Interviewer: What is the target, and where does the binder sit on it?

Designer: It is an L7Ae-like 50S ribosomal protein from Bacillota. The site spans two helix ends, the loops that follow them and the neighboring strands.

Interviewer: The target sequence is: MYKKNMDKEKLEQMLNTSSKVVGSKQVLKGISDSTVRCVIVASDADAQIKKRIVAQAKAYGVEIVYVASKKRLGESAGVEVSAAAVGIVEAKA

The starting design, a helical minibinder, is: SDDDEEAEEFARRINRLLFAIKSALRSRNEKKARKVIRLARVFIPKFEKLIKRAKKKNKKYKEYVKIFEPRFTKIVRLFRELEKQAKKQ

Predicted complex (target, then binder):
Amino acid sequence: MYKKNMDKEKLEQMLNTSSKVVGSKQVLKGISDSTVRCVIVASDADAQIKKRIVAQAKAYGVEIVYVASKKRLGESAGVEVSAAAVGIVEAKA
Amino acid sequence: SDDDEEAEEFARRINRLLFAIKSALRSRNEKKARKVIRLARVFIPKFEKLIKRAKKKNKKYKEYVKIFEPRFTKIVRLFRELEKQAKKQ
């Protein structure tokens, strides 16, 4: 049961104020090694990728935030490609 | 299942405390450190008891303990650092 999708303005505020890792592989690693405090997952990401990230985040107690699209998430994270997930590491200095 | 939900809630509580301690250490803010120290003193003994009980339950809980125990160890270590930072500086 999803609580909410984050809108673009809140997404960009979060991404602009925090250091981050981009992409499913880096996010999964950051969950397991305790460097990622929150995961942003695109709702239109591949179902198998979403399922894996969500399951690991839940098991490790990492908070999950949803956004509508991979394209928006990639753009907001400052990459030229779509991103299935972004991991929030720490607030920028 | 109910066991999964309980374990996931516990994981969230451990993770929130871990990152609260990390944030307090990084900030070097004395008021923030005192708040987090009071919180940690309450929850660390509770987490320790819950982990011990989880080890005795079923195989699924033992798998969750593999995730919880290293994070709990890190919580205790960082908490001791935070106490030293707040008291001796």

What are the answers based on?

Designer: All structures and binding effects here are computed predictions, with nothing measured. The binder's first and third helices face the target, around its Ser34 to Arg37 stretch, its Lys58 to Val62 stretch and its Glu90.

Interviewer: Take Glu8Asp + Arg12Glu + Arg16Glu, in the binder's first helix. Glu8 rests against target Lys58 and Arg12 against Gly61, while Arg16 has no steady partner.

Designer: This variant is expected to be a much weaker binder, with no reliable placement on the target. Two charge reversals make this stretch far more acidic, which may be unfavorable, but the three effects can't be separated.

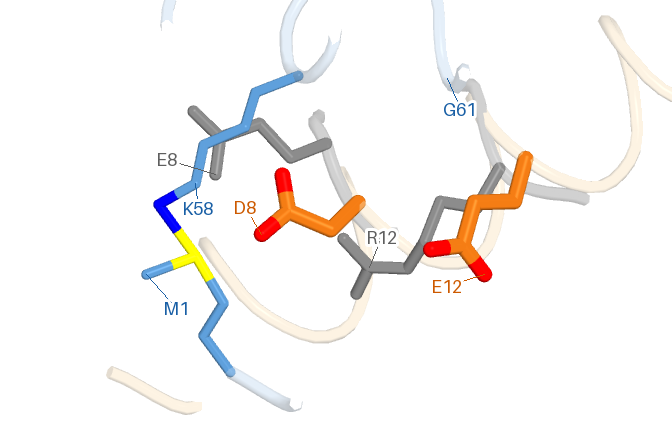
Arg12Glu and Glu8Asp near target Lys58 and Gly61, with old side chains gray, new ones orange and target residues blue. Each close-up shows one of several predicted models, with close polar atoms joined by dashes; some don't hold up in repeat predictions, and the text doesn't count them.

Interviewer: What about Leu18Met + Phe19Asn + Arg71Leu? Leu18 grazes target Ser34, and Phe19 lies on Val36 and Arg37. Arg71, in the third helix, hydrogen-bonds to Ser34 and the backbones of Ile31 and Tyr60.

Designer: It is expected to be a far weaker binder, and its position becomes uncertain. Losing an aromatic surface and several hydrogen bonds together plausibly removes too much support.

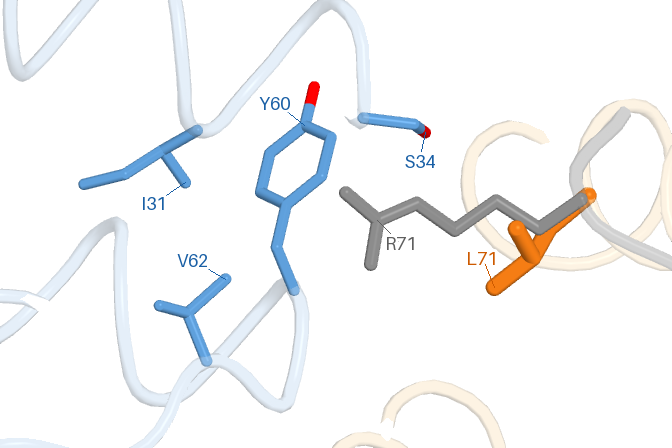
Arg71Leu, overlaid on the earlier pose, near target Ile31, Ser34 and Tyr60.

Interviewer: And Ala11Ser + Asn15Glu + Arg26Val? Ala11 sits against target Tyr60, Asn15 hydrogen-bonds to the Gly61 backbone, and Arg26 forms a salt bridge with Glu90.

Designer: A much weaker binder is expected, with no convincing complex. Glutamate cannot donate a hydrogen bond as asparagine does, and valine cannot form a salt bridge; either could contribute.

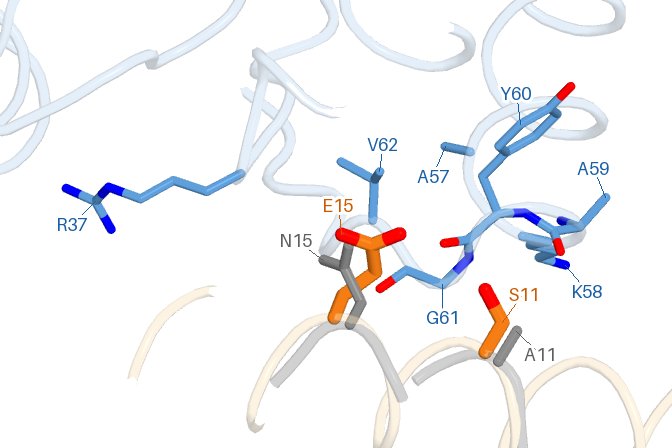
Ala11Ser and Asn15Glu, overlaid on the earlier pose, near target Tyr60 and Gly61.

Interviewer: Suppose only Asn15Histidine's position changes, as Asn15His, replacing that amide beside target Gly61.

Designer: That is expected to be a stronger binder, and it becomes the working design. His15 hydrogen-bonds to target Ser34 and packs against Ser34, Gly61 and Val62. Its ring probably helps by reaching both loops. Binder Leu18 also settles against Ser34, and Lys22 shifts its hydrogen bond from the Ser34 backbone to that of Asp33.

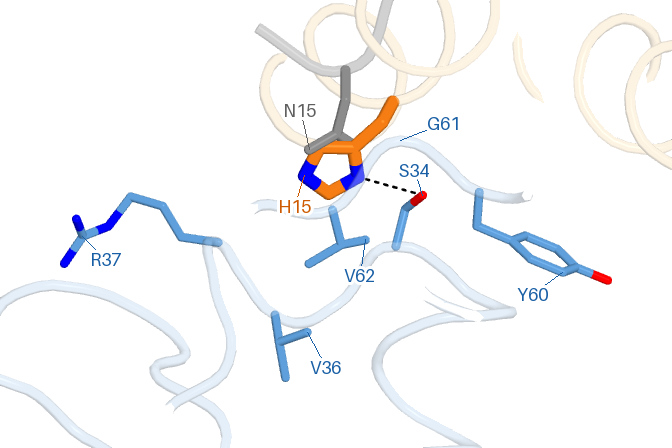
Asn15His among target Ser34, Gly61 and Val62.

Interviewer: On that design, try Ala11Ser + Phe19Val + Phe68Leu. Phe19 now covers target Thr35, Val36, Arg37 and Val89. Ala11 skims Lys58 through Gly61, and Phe68 brushes Ala59.

Designer: The variant is expected to be a much weaker binder and has no dependable pose. Valine seems too small to cover the ring's patch, though the other mutations may share responsibility.

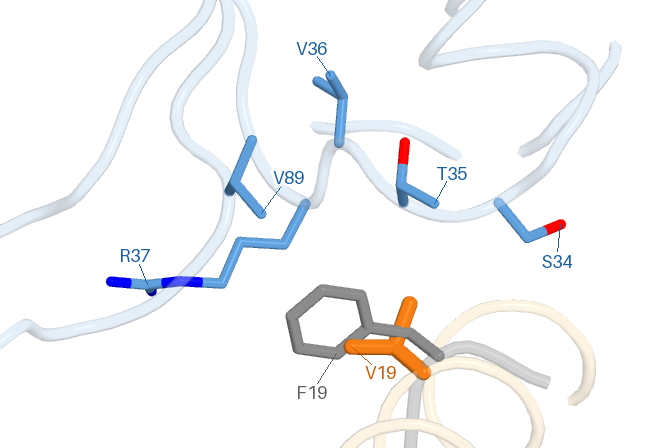
Phe19Val beside target Thr35, Val36, Arg37 and Val89.

Interviewer: How does Lys22Arg + Glu48Lys fare? Lys22 bonds to the target's Asp33 backbone, and Glu48, in the second helix, has no lasting target contact.

Designer: It is expected to be about as strong a binder, so the working design stays. Arg22 keeps the hydrogen bond and adds packing on target Thr35, while Lys48 finds no partner. Either basic side chain seems able to serve at 22.

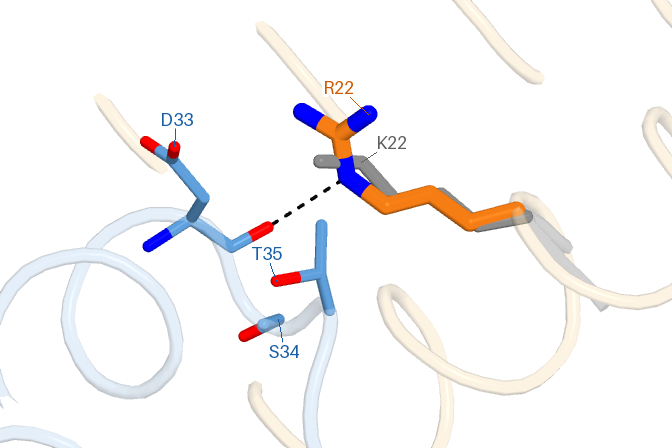
Lys22Arg beside target Asp33, Ser34 and Thr35.

Interviewer: Consider Arg71Pro. The arginine hydrogen-bonds to target Ser34 and the Tyr60 backbone, and leans on Tyr60.

Designer: This is expected to be a far weaker binder, without a trustworthy placement. Proline cannot supply those bonds and can bend a helix, which this particular sequence apparently doesn't accommodate.

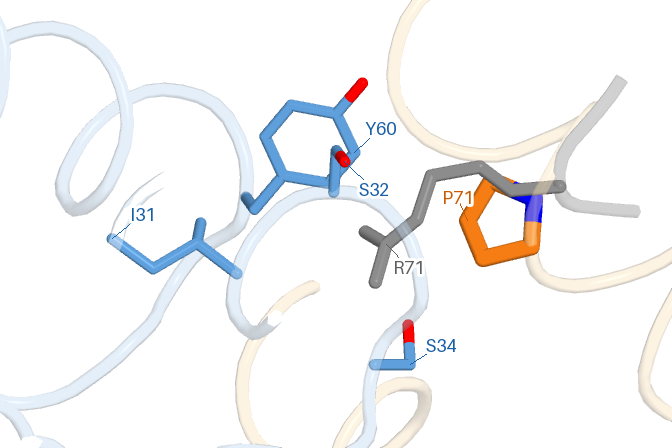
Arg71Pro near target Ser34 and Tyr60.

Interviewer: What does Arg12Ile do, where the arginine lies against target Gly61?

Designer: It gives what is expected to be a weaker binder. Ile12 still packs on Gly61, so the contacts don't explain the loss. Isoleucine's lack of charge or lower preference for helices might matter.

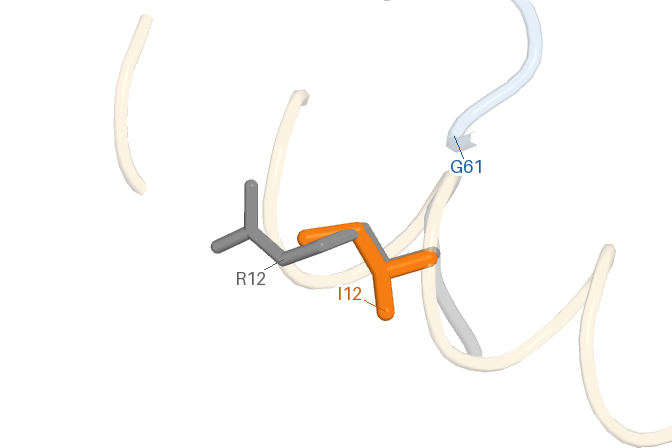
Arg12Ile beside target Gly61.

Interviewer: And Glu8Arg + Lys22Glu? Glu8 lightly touches target Lys58, and Lys22 has its bond to the Asp33 backbone.

Designer: Here a much weaker binder is expected, and no clear pose emerges. Each reversal brings like charges near each other, Arg8 by target Lys58 and Glu22 by Asp33, so repulsion at either is plausible.

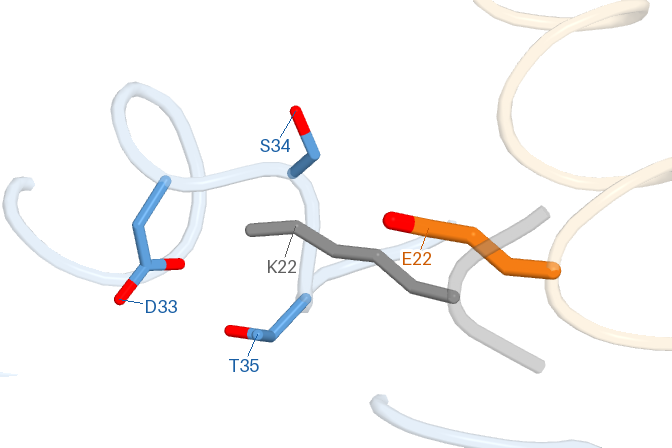
Lys22Glu near target Asp33, Ser34 and Thr35.

Interviewer: Take His15Arg + Phe19Ile + Arg26Lys. His15 spans the target's two loops, Phe19 covers Thr35 to Arg37 and Val89, and Arg26 pairs with Glu90.

Designer: That variant is expected to be a weaker binder. Arg15 bonds to the target's Val36 backbone, packs on Arg37 and Gly61, and takes over the Glu90 salt bridge. Binder Glu8 gains a salt bridge to Lys58, and Tyr64 meets Ala59. But Ile19 only grazes Glu90, Lys26 has no steady partner, and binder Leu18 and Lys22 lose their hold on Ser34 and Asp33. The gains apparently don't repay those losses.

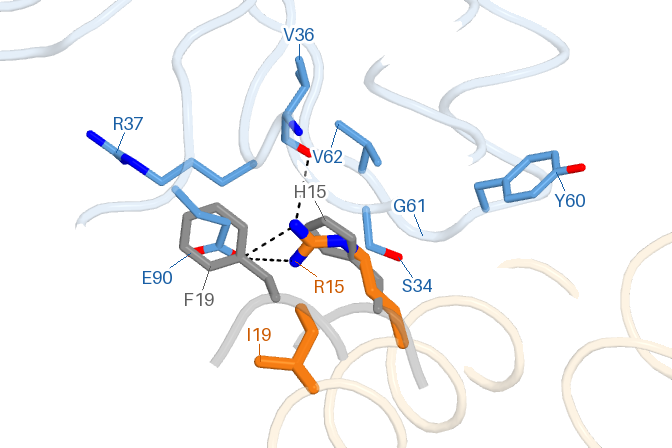
His15Arg and Phe19Ile near target Val36, Arg37, Gly61 and Glu90.

Interviewer: What about Phe19Lys alone, on that same patch of target Thr35, Val36, Arg37 and Val89?

Designer: It is expected to be a much weaker binder, with no credible complex. This isolates position 19. A flexible, charged chain probably can't replace the ring's broad packing, and target Arg37 may repel it.

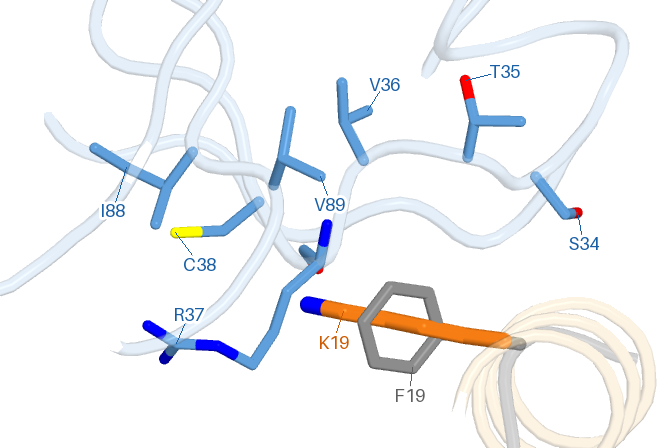
Phe19Lys, overlaid on the earlier pose, near target Val36, Arg37 and Val89.

Interviewer: And His15Asn + Gln89Asn? His15 touches target Ser34, Gly61 and Val62, while Gln89, the binder's last residue, has no regular contact.

Designer: The result is expected to be a weaker binder. Asn15 returns to Gly61 alone, binder Leu18 loses its packing on Ser34, and Lys22 bonds to the Ser34 backbone again. With Asn89 making no steady contact, this likely just undoes the histidine's benefit.

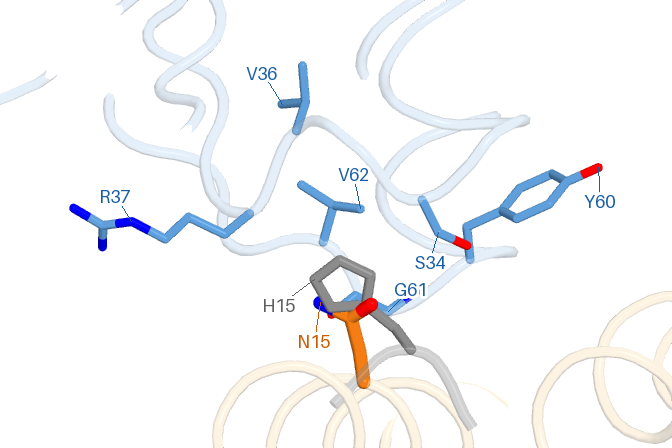
His15Asn among target Ser34, Gly61 and Val62.

Interviewer: Try His15Phe + Ile67Glu + Arg71Asp. His15 bonds to target Ser34, Ile67 packs on Tyr60, and Arg71 bonds to both.

Designer: A far weaker binder is expected, and its placement is unresolved. Phenylalanine lacks histidine's hydrogen-bonding nitrogens, and two acids now stand where the binder met Tyr60. Any of these could hurt.

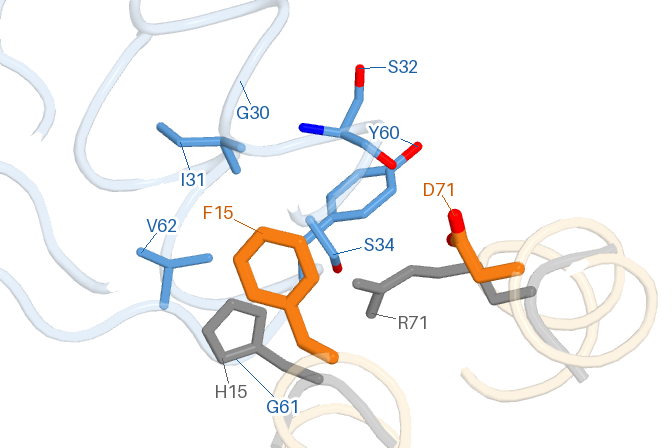
His15Phe and Arg71Asp, overlaid on the earlier pose, near target Ser34, Tyr60 and Gly61.

Interviewer: How about Leu50Val + Phe68Met? Leu50, in the second helix, has no steady target contact, and Phe68 only brushes target Ala59.

Designer: This is expected to be a stronger binder, and both mutations enter the working design. Val50 still has no partner and Met68 still just brushes Ala59, so their contacts don't account for the gain. The binder's own helices may fit together differently.

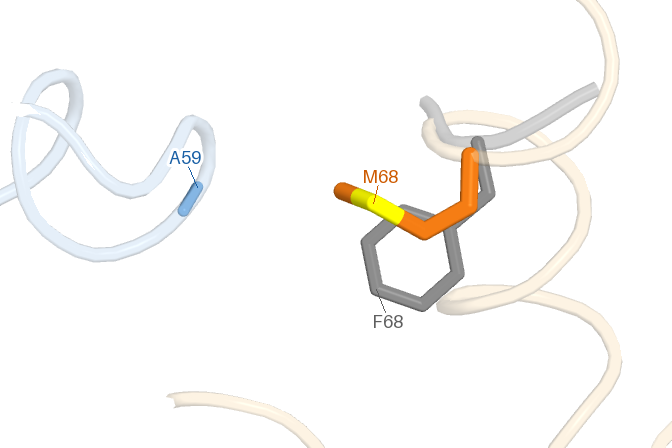
Phe68Met beside target Ala59.

Interviewer: From there, take His15Thr + Arg71Pro + Phe72Gln. His15 now bonds to the backbones of target Val36 and Arg37 as well as to Ser34. Arg71 holds Ser34 and Tyr60, and Phe72 has no steady target contact.

Designer: It is expected to be a much weaker binder, lacking a reliable pose. Threonine is probably too short to span the loops, but the two third-helix mutations could also be responsible.

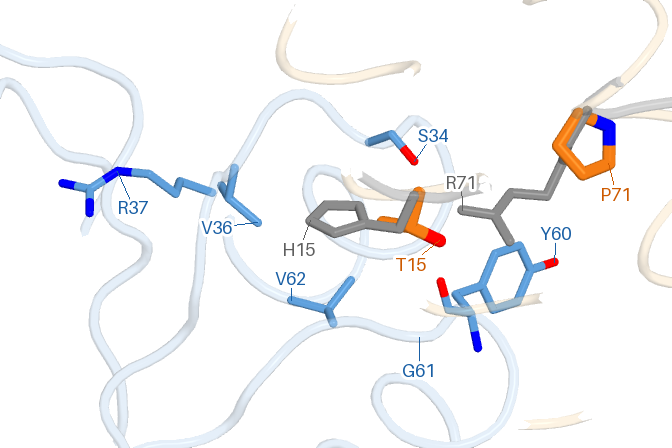
His15Thr and Arg71Pro, overlaid on the earlier pose, near target Ser34, Val36, Arg37 and Tyr60.

Interviewer: What happens with Ile67Ala, at the residue packed against target Tyr60?

Designer: The variant is expected to be a far weaker binder. Ala67 no longer reaches the target steadily, and binder His15 and Arg71 both lose their hydrogen bonds to Ser34. Isoleucine's nonpolar bulk on Tyr60 seems to help position the wider interface.

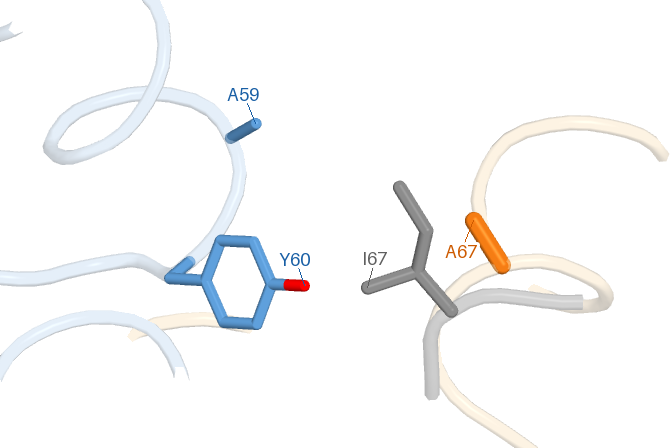
Ile67Ala near target Ala59 and Tyr60.

Interviewer: And Lys22Arg + Tyr64Leu + Arg71Pro? Lys22 bonds to the target's Asp33 backbone, Tyr64 has no steady partner, and Arg71 bonds to Ser34 and Tyr60.

Designer: This one is expected to be a stronger binder, and all three carry into the working design. Arg22 bonds to the Ser34 backbone, Pro71 only grazes Ser34, and Leu64 has no steady contact. Binder Ala11 gains packing on Tyr60, Ile67 on Ala59 and His15 on Arg37, although His15 loses Ser34 and its Val36 bond.

The binder seems to settle differently, making Arg71 dispensable. Since Arg71Pro alone was predicted to be very harmful earlier, the surrounding sequence appears to matter, and no single mutation can take the credit.

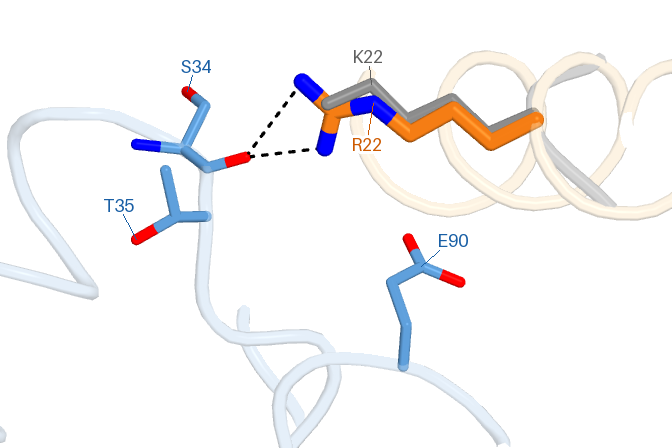
Lys22Arg near target Ser34 and Thr35, with the earlier binder overlaid on the new pose.

Interviewer: What about Phe72Gln on its own? That phenylalanine has no steady contact with the target.

Designer: A much weaker binder is expected, with no dependable complex. Target contacts can't explain that. The ring may support the binder's hydrophobic core, which polar glutamine would do poorly.

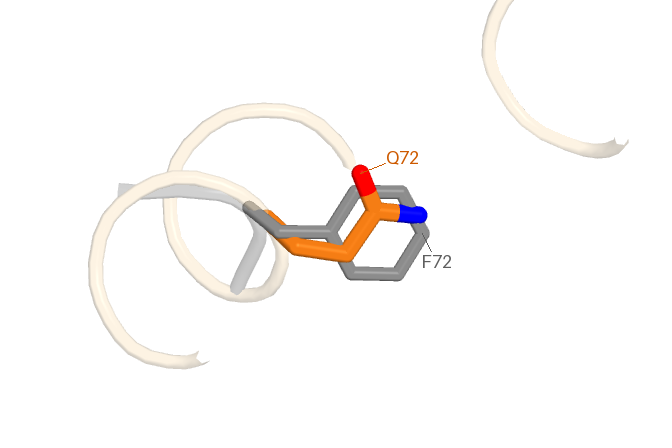
Phe72Gln, overlaid on the earlier pose, with no target residue near enough to show.

Interviewer: Which design comes out best overall?

Designer: The one carrying Asn15His + Lys22Arg + Leu50Val + Tyr64Leu + Phe68Met + Arg71Pro. It is expected to be a much stronger binder than the start, and its interface is predicted with confidence.

Its sequence is: SDDDEEAEEFARRIHRLLFAIRSALRSRNEKKARKVIRLARVFIPKFEKVIKRAKKKNKKYKELVKIMEPPFTKIVRLFRELEKQAKKQ

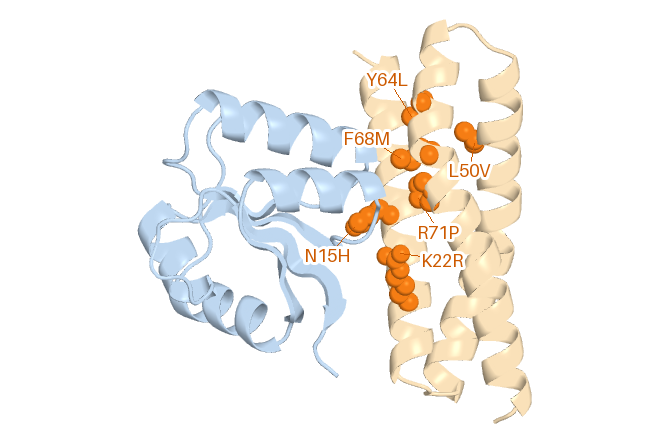
The final complex, with the target pale blue, the binder pale orange and side chains that differ from the start as orange spheres.

Interviewer: So what does this target want from a binder?

Designer: The predictions favor histidine at binder position 15, bonding to the target's Arg37 backbone and packing on Gly61 and Val62, beside a broad aromatic ring at 19 that covers Ser34 through Arg37. They also favor nonpolar bulk on target Tyr60, chiefly from Ile67, with Ala11 and Met68 alongside.

Around that center, the best design sets Arg22 and Lys74 against the backbones of target Ser34 and Asp33, Arg26 against Glu90, Arg12 against Gly61 and Glu8 against Lys58, though most of these weren't changed in isolation.

The predictions argue against lysine or smaller side chains at 19, trimming 67, isoleucine at 12 and making Phe72 polar. Charge reversals along the first helix fared badly in every combination tried. At 71, they favor keeping arginine unless the surrounding changes accommodate its loss.